Engineer: A lone histidine stands out on the target's helix, among small residues and scattered charges. The target is a DUF7355 domain-containing protein from Kanagawavirus, and the binder is a nanobody, numbered sequentially rather than by an antibody scheme.

Target: MFPKIQEVVDVVFRQVLSNHIRQKLDSSVEAKIHAEVTGVLNIMYGDFVERVEIKHTSFTSYIEVHFNAEDPYIVWVEFDLTTATSSKGFI

Starting nanobody: QVQLQESGGGLVQAGGSLRLSCAASGSISSNNVMTWYRQAPGKQREWVATMDSDGTTFYASSVEGRFTLSRDNAKNTVYLQMNSLKPEDTAVYYCNLYDGGRDYWGQGTQVTVSS

Backbone model:
């Protein structure tokens, strides 16, 4: 069974995003976040992580984690490095 | 656009070593992420290792201690040094490049480890 959405959000925030608080989100920081999320989630959840994408809206950013198991699904982790906040979505 | 070419695969006896290369051509930024995956026949694709542009690395537990990533930025090439190879390492190895919000994939290189 896949991890609960809240567990994924907590891991991403605590083990990745917390290391980048107050950094400017440029292409360098984005690449580091991408690599860290990919590594951490694959270590913790094995082969269930299909891919990681980082996307941007007009004033927020979010991480899409694509899980591939019996029923594939996506967890969204919206984040803002300036305020140390996050939120989540599920498809 | 960006193209990836894996090389260095082949047939090797258990306990042997191989070095895979993933050479990128085209316009890539200095802030990219290189990932190796592998897929054995009849199995799901398996994550192997990831390296960011600063050289930070992450390894699957099944390969940690045996496989080492390195990169040559002048050649836009990432290497996977595979030591102490086991028959269960037999697979097609694919490299992935994440750059500018996009994923690029190579065609793969076959690694076969005989017992």
């Amino acid at each position: 069974m896949f991890p609960k959405i809240q567990e994924v959000v907590d891991v991403v925030f605590r083990q990745v995003l917390s290391n980048h608080i107050r950094q400017k989100l440029d292409s360098s920081v984005e690449a580091k976040i991408h690599a860290e999320v990919t590594g951490v989630l694959n270590i913790m959840y094995g082969d269930f992580v299909e891919r990681v994408e980082i996307k941007h809206t007009s004033f927020t950013s979010y991480i899409e984690v694509h899980f591939n198991a019996e029923d594939p699904y996506i967890v969204w982790v919206e984040f803002d490095l300036t305020t140390a906040t996050s939120s989540k979505g599920f498809i | 656009q960006v193209q990836l070419q894996e090389s260095g695969g082949g047939l090797v006896q258990a306990g042997g070593s191989l070095r895979l290369s993933c050479a990128a051509s085209g316009s890539i930024s200095s802030n990219n992420v290189m990932t190796w995956y592998r897929q054995a026949p009849g199995k799901q694709r398996e994550w192997v290792a990831t390296m960011d542009s600063d050289g930070t690395t992450f390894y699957a537990s099944s390969v940690e201690g045996r496989f080492t990533l390195s990169r040559d930025n002048a050649k836009n090439t990432v290497y996977l040094q595979m030591n102490s190879l086991k028959p269960e390492d037999t697979a097609v190895y694919y490299c992935n490049l994440y750059d500018g919000g996009r994923d690029y994939w190579g065609q793969g290189t076959q690694v076969t480890v005989s017992s």

Analyst: That histidine is His34, flanked by the target's Ala31 and Ala35, with Glu30 and Lys32 nearby. Every structure and binding change here is computed, and none is confirmed by measurement.

Engineer: The starting design is the current lead. Is V33W likely to reinforce the interaction?

Analyst: No, it likely undermines it severely. The binder's Val33, in CDR1, rests against the target's Ala31, His34 and Ala35. With tryptophan, no reliable pose emerges. Such short alanine side chains let the binder sit close, probably too close for a double ring.

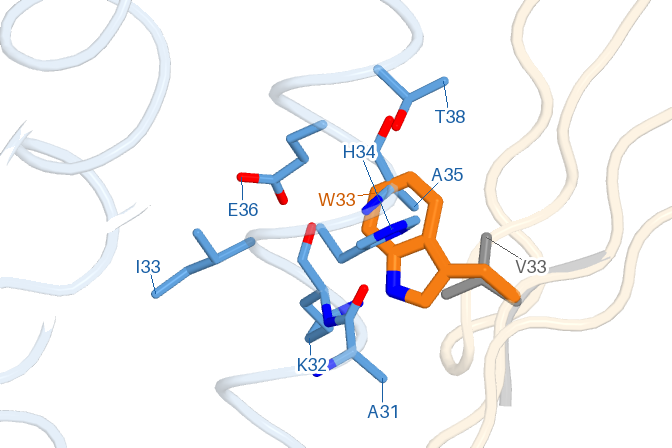
V33W overlaid on the earlier pose near Ala31, His34 and Ala35, with old side chain gray, new orange and target residues blue. The close-ups each come from a single predicted structure, whose polar contacts are dashed; the text goes by what most predictions agree on, which may be fewer bonds.

Engineer: How does T50A+D52S affect recognition of the target?

Analyst: Predicted recognition suffers badly. In the binder's CDR2, Thr50 lies against the target's Ala35, while Asp52 only grazes Lys32 and Ala35. The variant has no dependable pose. Shortening Thr50 may leave a gap, but the trial can't separate the swaps.

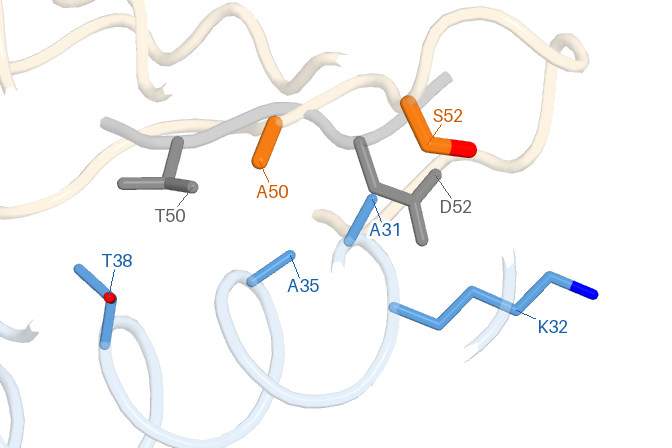
T50A+D52S beside the target's Ala31, Lys32, Ala35 and Thr38.

Engineer: I'm deciding whether to order N31G+D54R. Does it bind better or worse than the current lead?

Analyst: Much worse, by prediction. The binder's Asn31, in CDR1, hydrogen-bonds to the target's Ser27 and touches Ser28, and its Asp54, in CDR2, forms a salt bridge with Lys32. Glycine has no side chain to offer, and arginine would set positive charge against positive. Either could explain why the pose becomes uncertain.

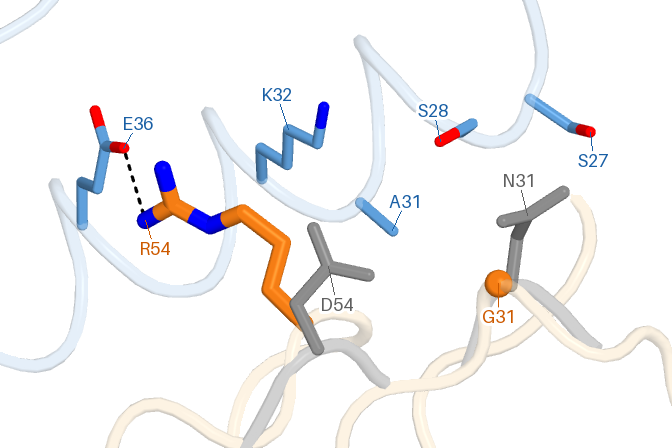
N31G+D54R near the target's Ser27, Ser28 and Lys32.

Engineer: Does Y98W lose or gain affinity?

Analyst: It gains predicted affinity and becomes the current lead. The binder's Tyr98, in CDR3, touches the target's His34 and hydrogen-bonds to Glu30 and the Ile54 backbone. Tryptophan gives up those bonds but covers Glu30, Ala31 and His34, and hydrogen-bonds to His34. Its broader face on the helix seems to outweigh the lost hydroxyl.

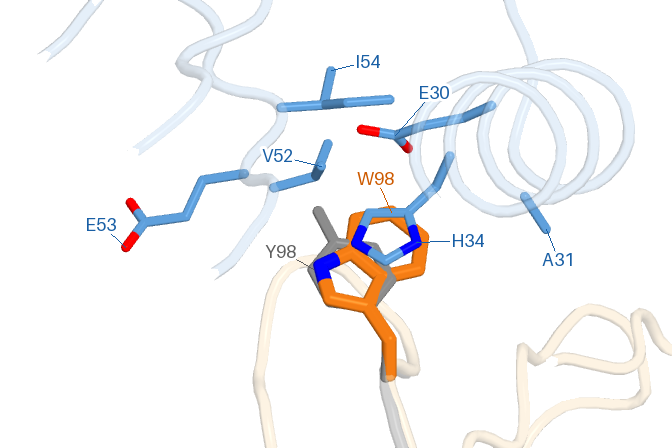
Y98W with the target's Glu30, Ala31, His34 and Ile54.

Engineer: Would T50V+W98F leave binding unaffected?

Analyst: No, predicted binding drops steeply, and the complex can't be placed with confidence. Valine keeps the shape of the binder's Thr50 beside the target's Ala35 but lacks its hydroxyl. Phenylalanine is smaller than Trp98 and can't match its hydrogen bond to His34. Either loss might matter.

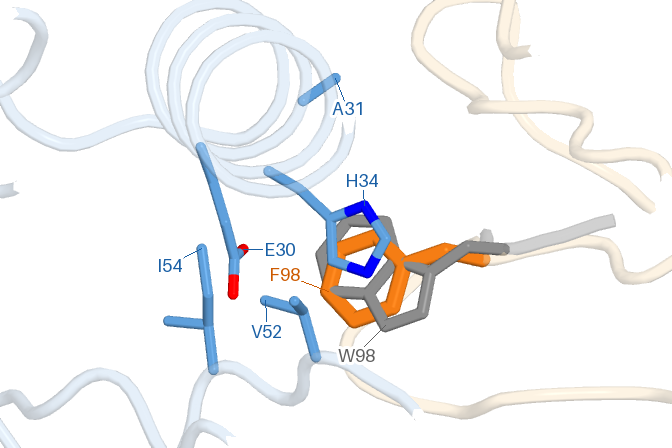
W98F beside the target's Glu30, Ala31 and His34.

Engineer: Is Y59F+W98R an upgrade?

Analyst: No, a large predicted downgrade, with no trustworthy pose. The binder's Tyr59, in CDR2, only skims the target's Ile43, so suspicion falls on losing Trp98, though that isn't isolated. Arginine could in principle pair with Glu30, but it is a poor substitute for a broad ring.

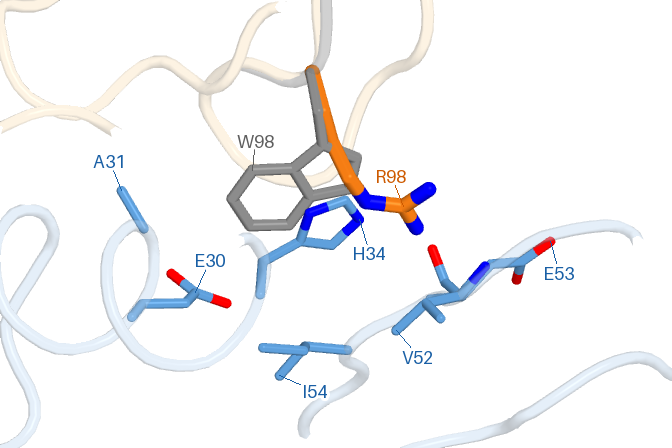
W98R overlaid on the earlier pose near the target's Glu30, Ala31 and His34.

Engineer: Is W98K alone likely to strengthen the interaction?

Analyst: No, it likely weakens it greatly. The binder is modelled in a different pose, where its Lys98 touches the target's Phe2 and Tyr73 and hydrogen-bonds to the Asp71 backbone. This single swap suggests that the ring helps hold the binder at His34.

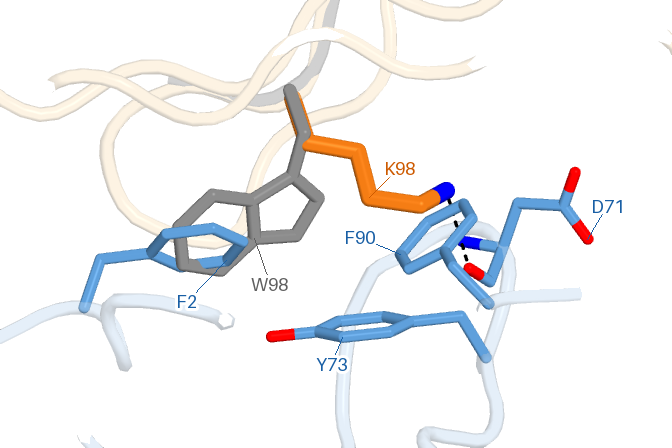
W98K, with the old binder laid onto the new pose, near the target's Phe2, Asp71 and Tyr73.

Engineer: What does N31H+D54N do to recognition?

Analyst: Recognition is predicted to suffer heavily. The binder's His31 still touches the target's Ser27 and Ser28 but loses the hydrogen bond. Neutral Asn54 merely brushes Lys32, where aspartate makes a salt bridge. Both polar links disappear together, so their separate costs are unknown.

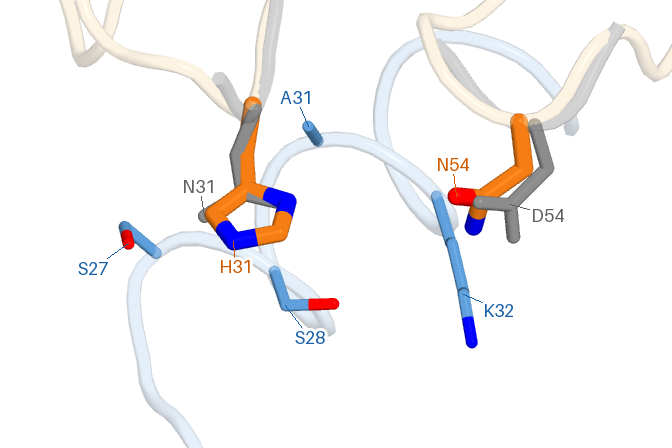
N31H+D54N with the target's Ser27, Ser28 and Lys32.

Engineer: If I order N31Y+F58K, should I expect better or worse binding?

Analyst: Expect far worse. The binder's Phe58, in CDR2, lies over the target's Glu36 and Gly39, where glycine leaves room for a flat ring. Lysine gives up that shape, and tyrosine may be too bulky beside Ser27. Without a reliable pose, both explanations are tentative.

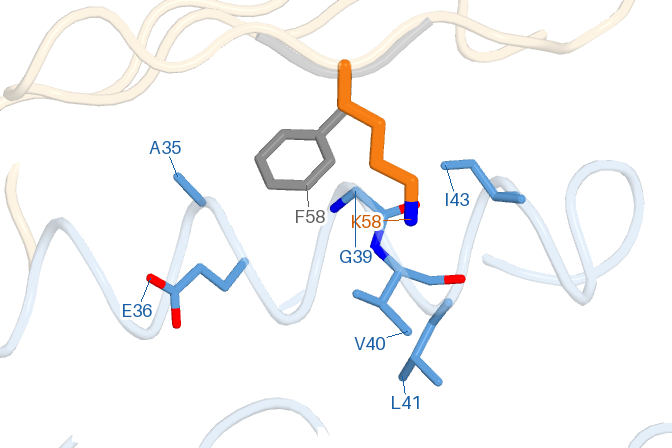
F58K overlaid on the earlier pose near the target's Glu36 and Gly39.

Engineer: Does V33I gain or lose affinity against the current lead?

Analyst: It loses a great deal of predicted affinity. The binder's Val33 fits against the target's Ala31 and Ala35, and with just one more carbon no convincing pose remains. Alongside the tryptophan result, that suggests very little spare room.

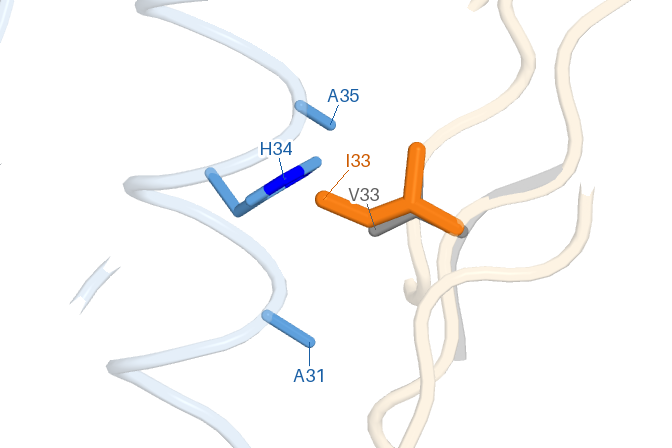
V33I overlaid on the earlier pose beside the target's Ala31, His34 and Ala35.

Engineer: Is it true that T35A+T50Y makes no difference to binding?

Analyst: No, computed binding falls sharply, and the pose is unresolved. The binder's Thr35, in CDR1, hardly reaches the target's Thr38, while Thr50 sits directly on Ala35. Tyrosine could crowd that spot, although the alanine swap may contribute too.

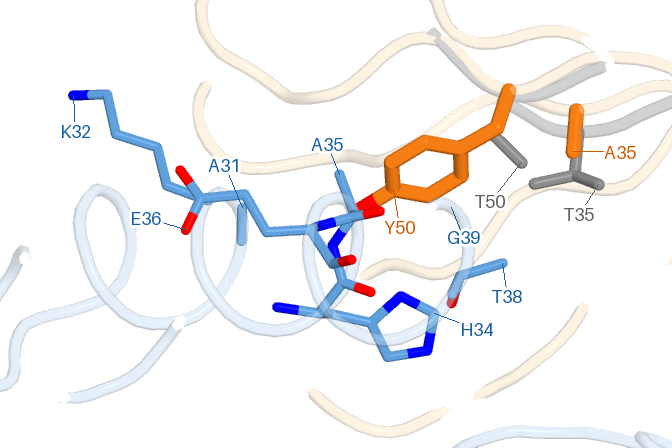
T35A+T50Y overlaid on the earlier pose near the target's Ala35, Thr38 and Gly39.

Engineer: Does N31Q+D54W count as an upgrade?

Analyst: No, a predicted downgrade, though milder than the earlier ones. The binder's Gln31 touches the target's Ser27 and Ser28 without the hydrogen bond. Trp54 trades the salt bridge for packing against Ser28 and Lys32, which may partly compensate. The binder's Arg45 also loses a hydrogen bond to the target's Glu50 backbone.

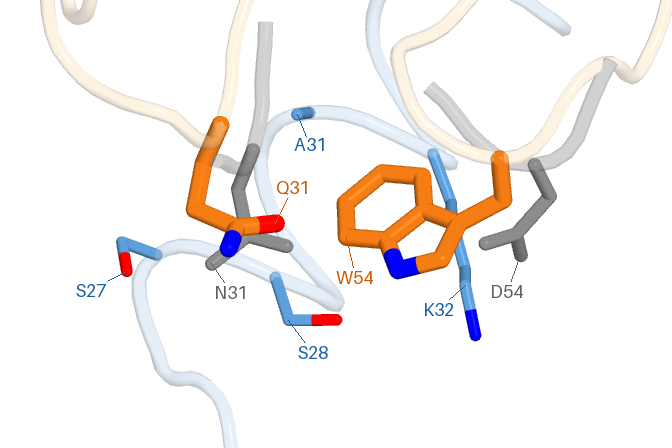
N31Q+D54W beside the target's Ser27, Ser28 and Lys32.

Engineer: Is V33I+W98Q likely to reinforce the interaction?

Analyst: No, it likely undermines it badly, leaving no credible pose. Isoleucine is already unfavorable alone, and glutamine removes the binder's ring from the target's Glu30, Ala31 and His34. The pair says little about glutamine itself.

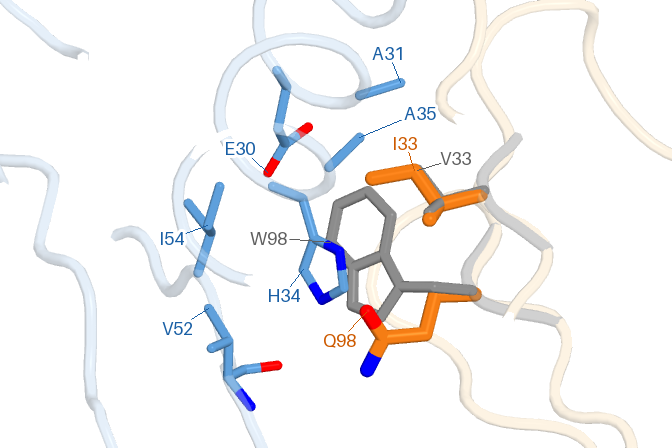
V33I+W98Q overlaid on the earlier pose near the target's Glu30, Ala31, His34 and Ala35.

Engineer: How does recognition respond to D52S+D103Y?

Analyst: Predicted recognition improves, and both swaps carry into the current lead. The binder's Asp103, in CDR3, starts out near the target's like-charged Glu53 and has no stable contact in the Trp98 design. Tyr103 packs against His34 and Arg51 and hydrogen-bonds to His34 and the Val52 backbone, linking helix and strand. Trp98 gives up its own bond to His34, and Ser52 only grazes Ala31 and Ala35. The contacts point to tyrosine, but this trial doesn't isolate it.

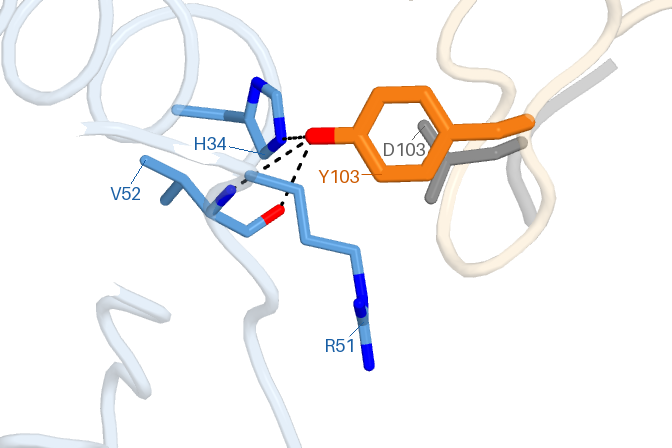
D103Y with the target's His34, Arg51 and Val52.

Engineer: Suppose I order F58S. Is it better or worse than the current lead?

Analyst: Far worse in predicted binding. The binder's Phe58 covers the target's Glu36 and Gly39, whereas serine scarcely reaches Ala35 and Gly39. Trp98 also slips off Ala31, so the Phe58 ring may help seat the binder along the helix.

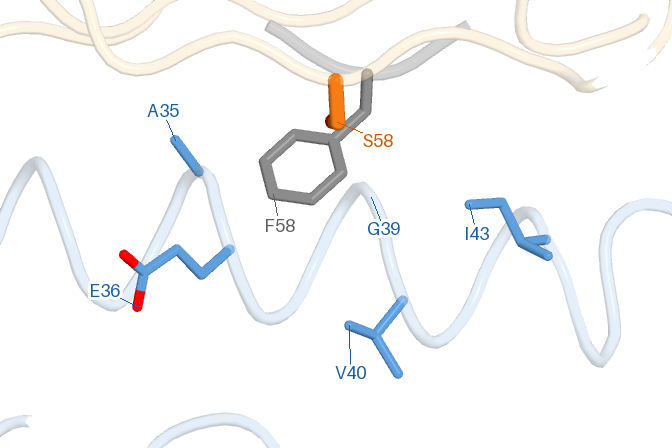
F58S near the target's Ala35, Glu36 and Gly39.

Engineer: Does Y103N lose or gain affinity?

Analyst: It loses heavily in predicted affinity. The binder's Asn103 only brushes the target's Arg51, Val52 and Glu53, without tyrosine's hydrogen bonds. The Asp54 salt bridge and Trp98's contact with Ala31 go too. The binder's Tyr37 gains a bond to the target's Glu50 backbone, but its Glu46 presses against the like-charged Asp47. Ser52 is still present, which supports Tyr103 as an anchor.

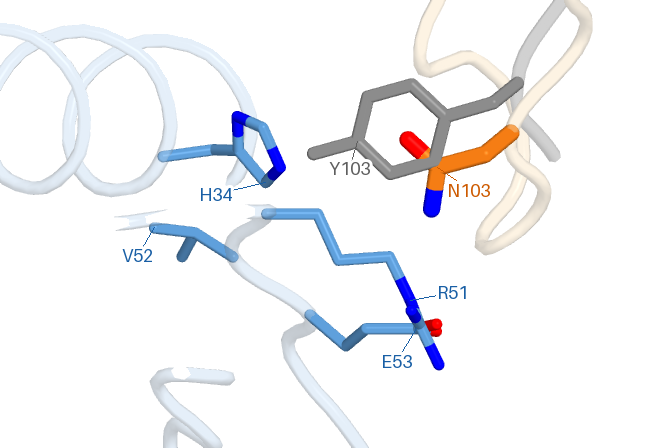
Y103N beside the target's His34, Arg51, Val52 and Glu53.

Engineer: Would N31D leave binding unaffected?

Analyst: Yes, essentially unaffected in the prediction, so the current lead keeps asparagine. The binder's Asp31 has nearly the same shape, hydrogen-bonds to the target's Ser27 and touches Ser28. The added charge seems to matter little here.

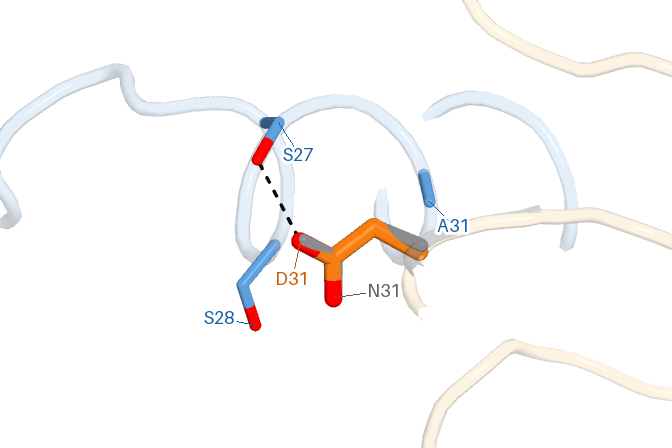
N31D with the target's Ser27, Ser28 and Ala31.

Engineer: Is N31T an upgrade?

Analyst: No, a large predicted downgrade. The binder's Thr31 keeps the hydrogen bond to the target's Ser27 and the contact with Ser28, so local contacts don't explain it. Trp98 loses Ala31, perhaps because branched threonine shifts how the binder sits.

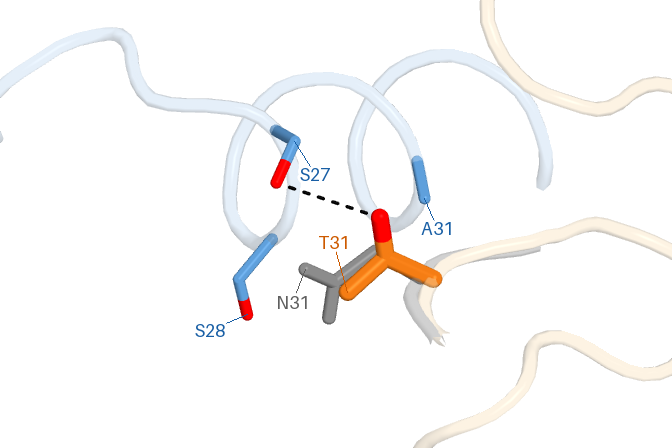
N31T beside the target's Ser27, Ser28 and Ala31.

Engineer: Is V33P likely to strengthen the interaction?

Analyst: No, it likely weakens it severely. The binder's Val33 nestles against the target's Ala31, His34 and Ala35, and proline yields no settled pose. It is similar in size but constrains the backbone and removes an amide hydrogen, so shape probably matters as well as bulk.

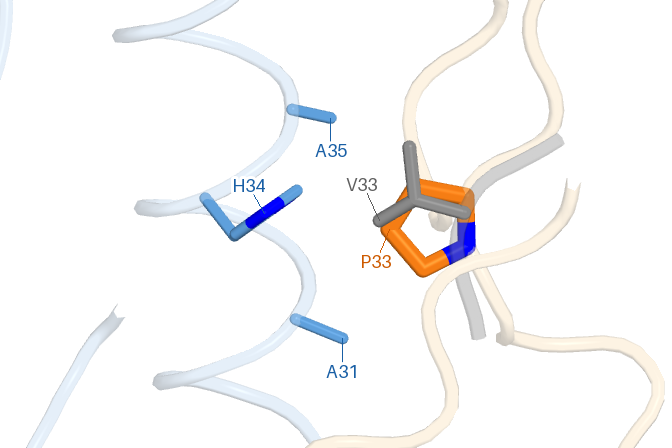
V33P near the target's Ala31, His34 and Ala35.

Engineer: Which design comes out best overall?

Analyst: The one with D52S+Y98W+D103Y. It is predicted to bind better than the start, with moderate confidence in the interface.

Final nanobody: QVQLQESGGGLVQAGGSLRLSCAASGSISSNNVMTWYRQAPGKQREWVATMSSDGTTFYASSVEGRFTLSRDNAKNTVYLQMNSLKPEDTAVYYCNLWDGGRYYWGQGTQVTVSS

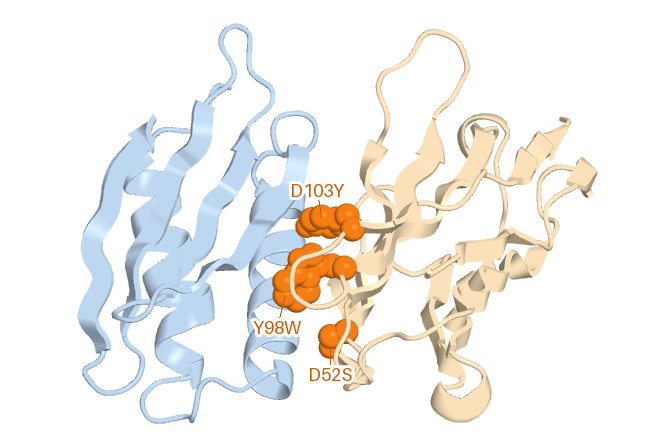
The final complex, target pale blue and binder pale orange, with side chains that differ from the start as orange spheres.

Engineer: What does this target want from a binder?

Analyst: The predictions favor aromatic rings around the target's His34: the binder's Trp98 across Glu30, Ala31 and His34, and Tyr103 reaching from His34 to Arg51 and the Val52 backbone. Further along the helix, Phe58 covers Glu36 and Gly39, while framework Trp47, never varied, lies against Gly39, Asn42 and Ile43.

Opposite the target's Ala31 and Ala35, they favor the binder's compact Val33 and Thr50. At the polar edge, they favor asparagine or aspartate at binder position 31 for Ser27, and Asp54 for Lys32, which the binder's Thr56 also hydrogen-bonds. Support for Thr50 and Asp54 comes only from paired swaps.

They argue against extra bulk or proline at binder position 33, threonine at 31, and trading the rings at 58, 98 or 103 for small polar or flexible charged side chains.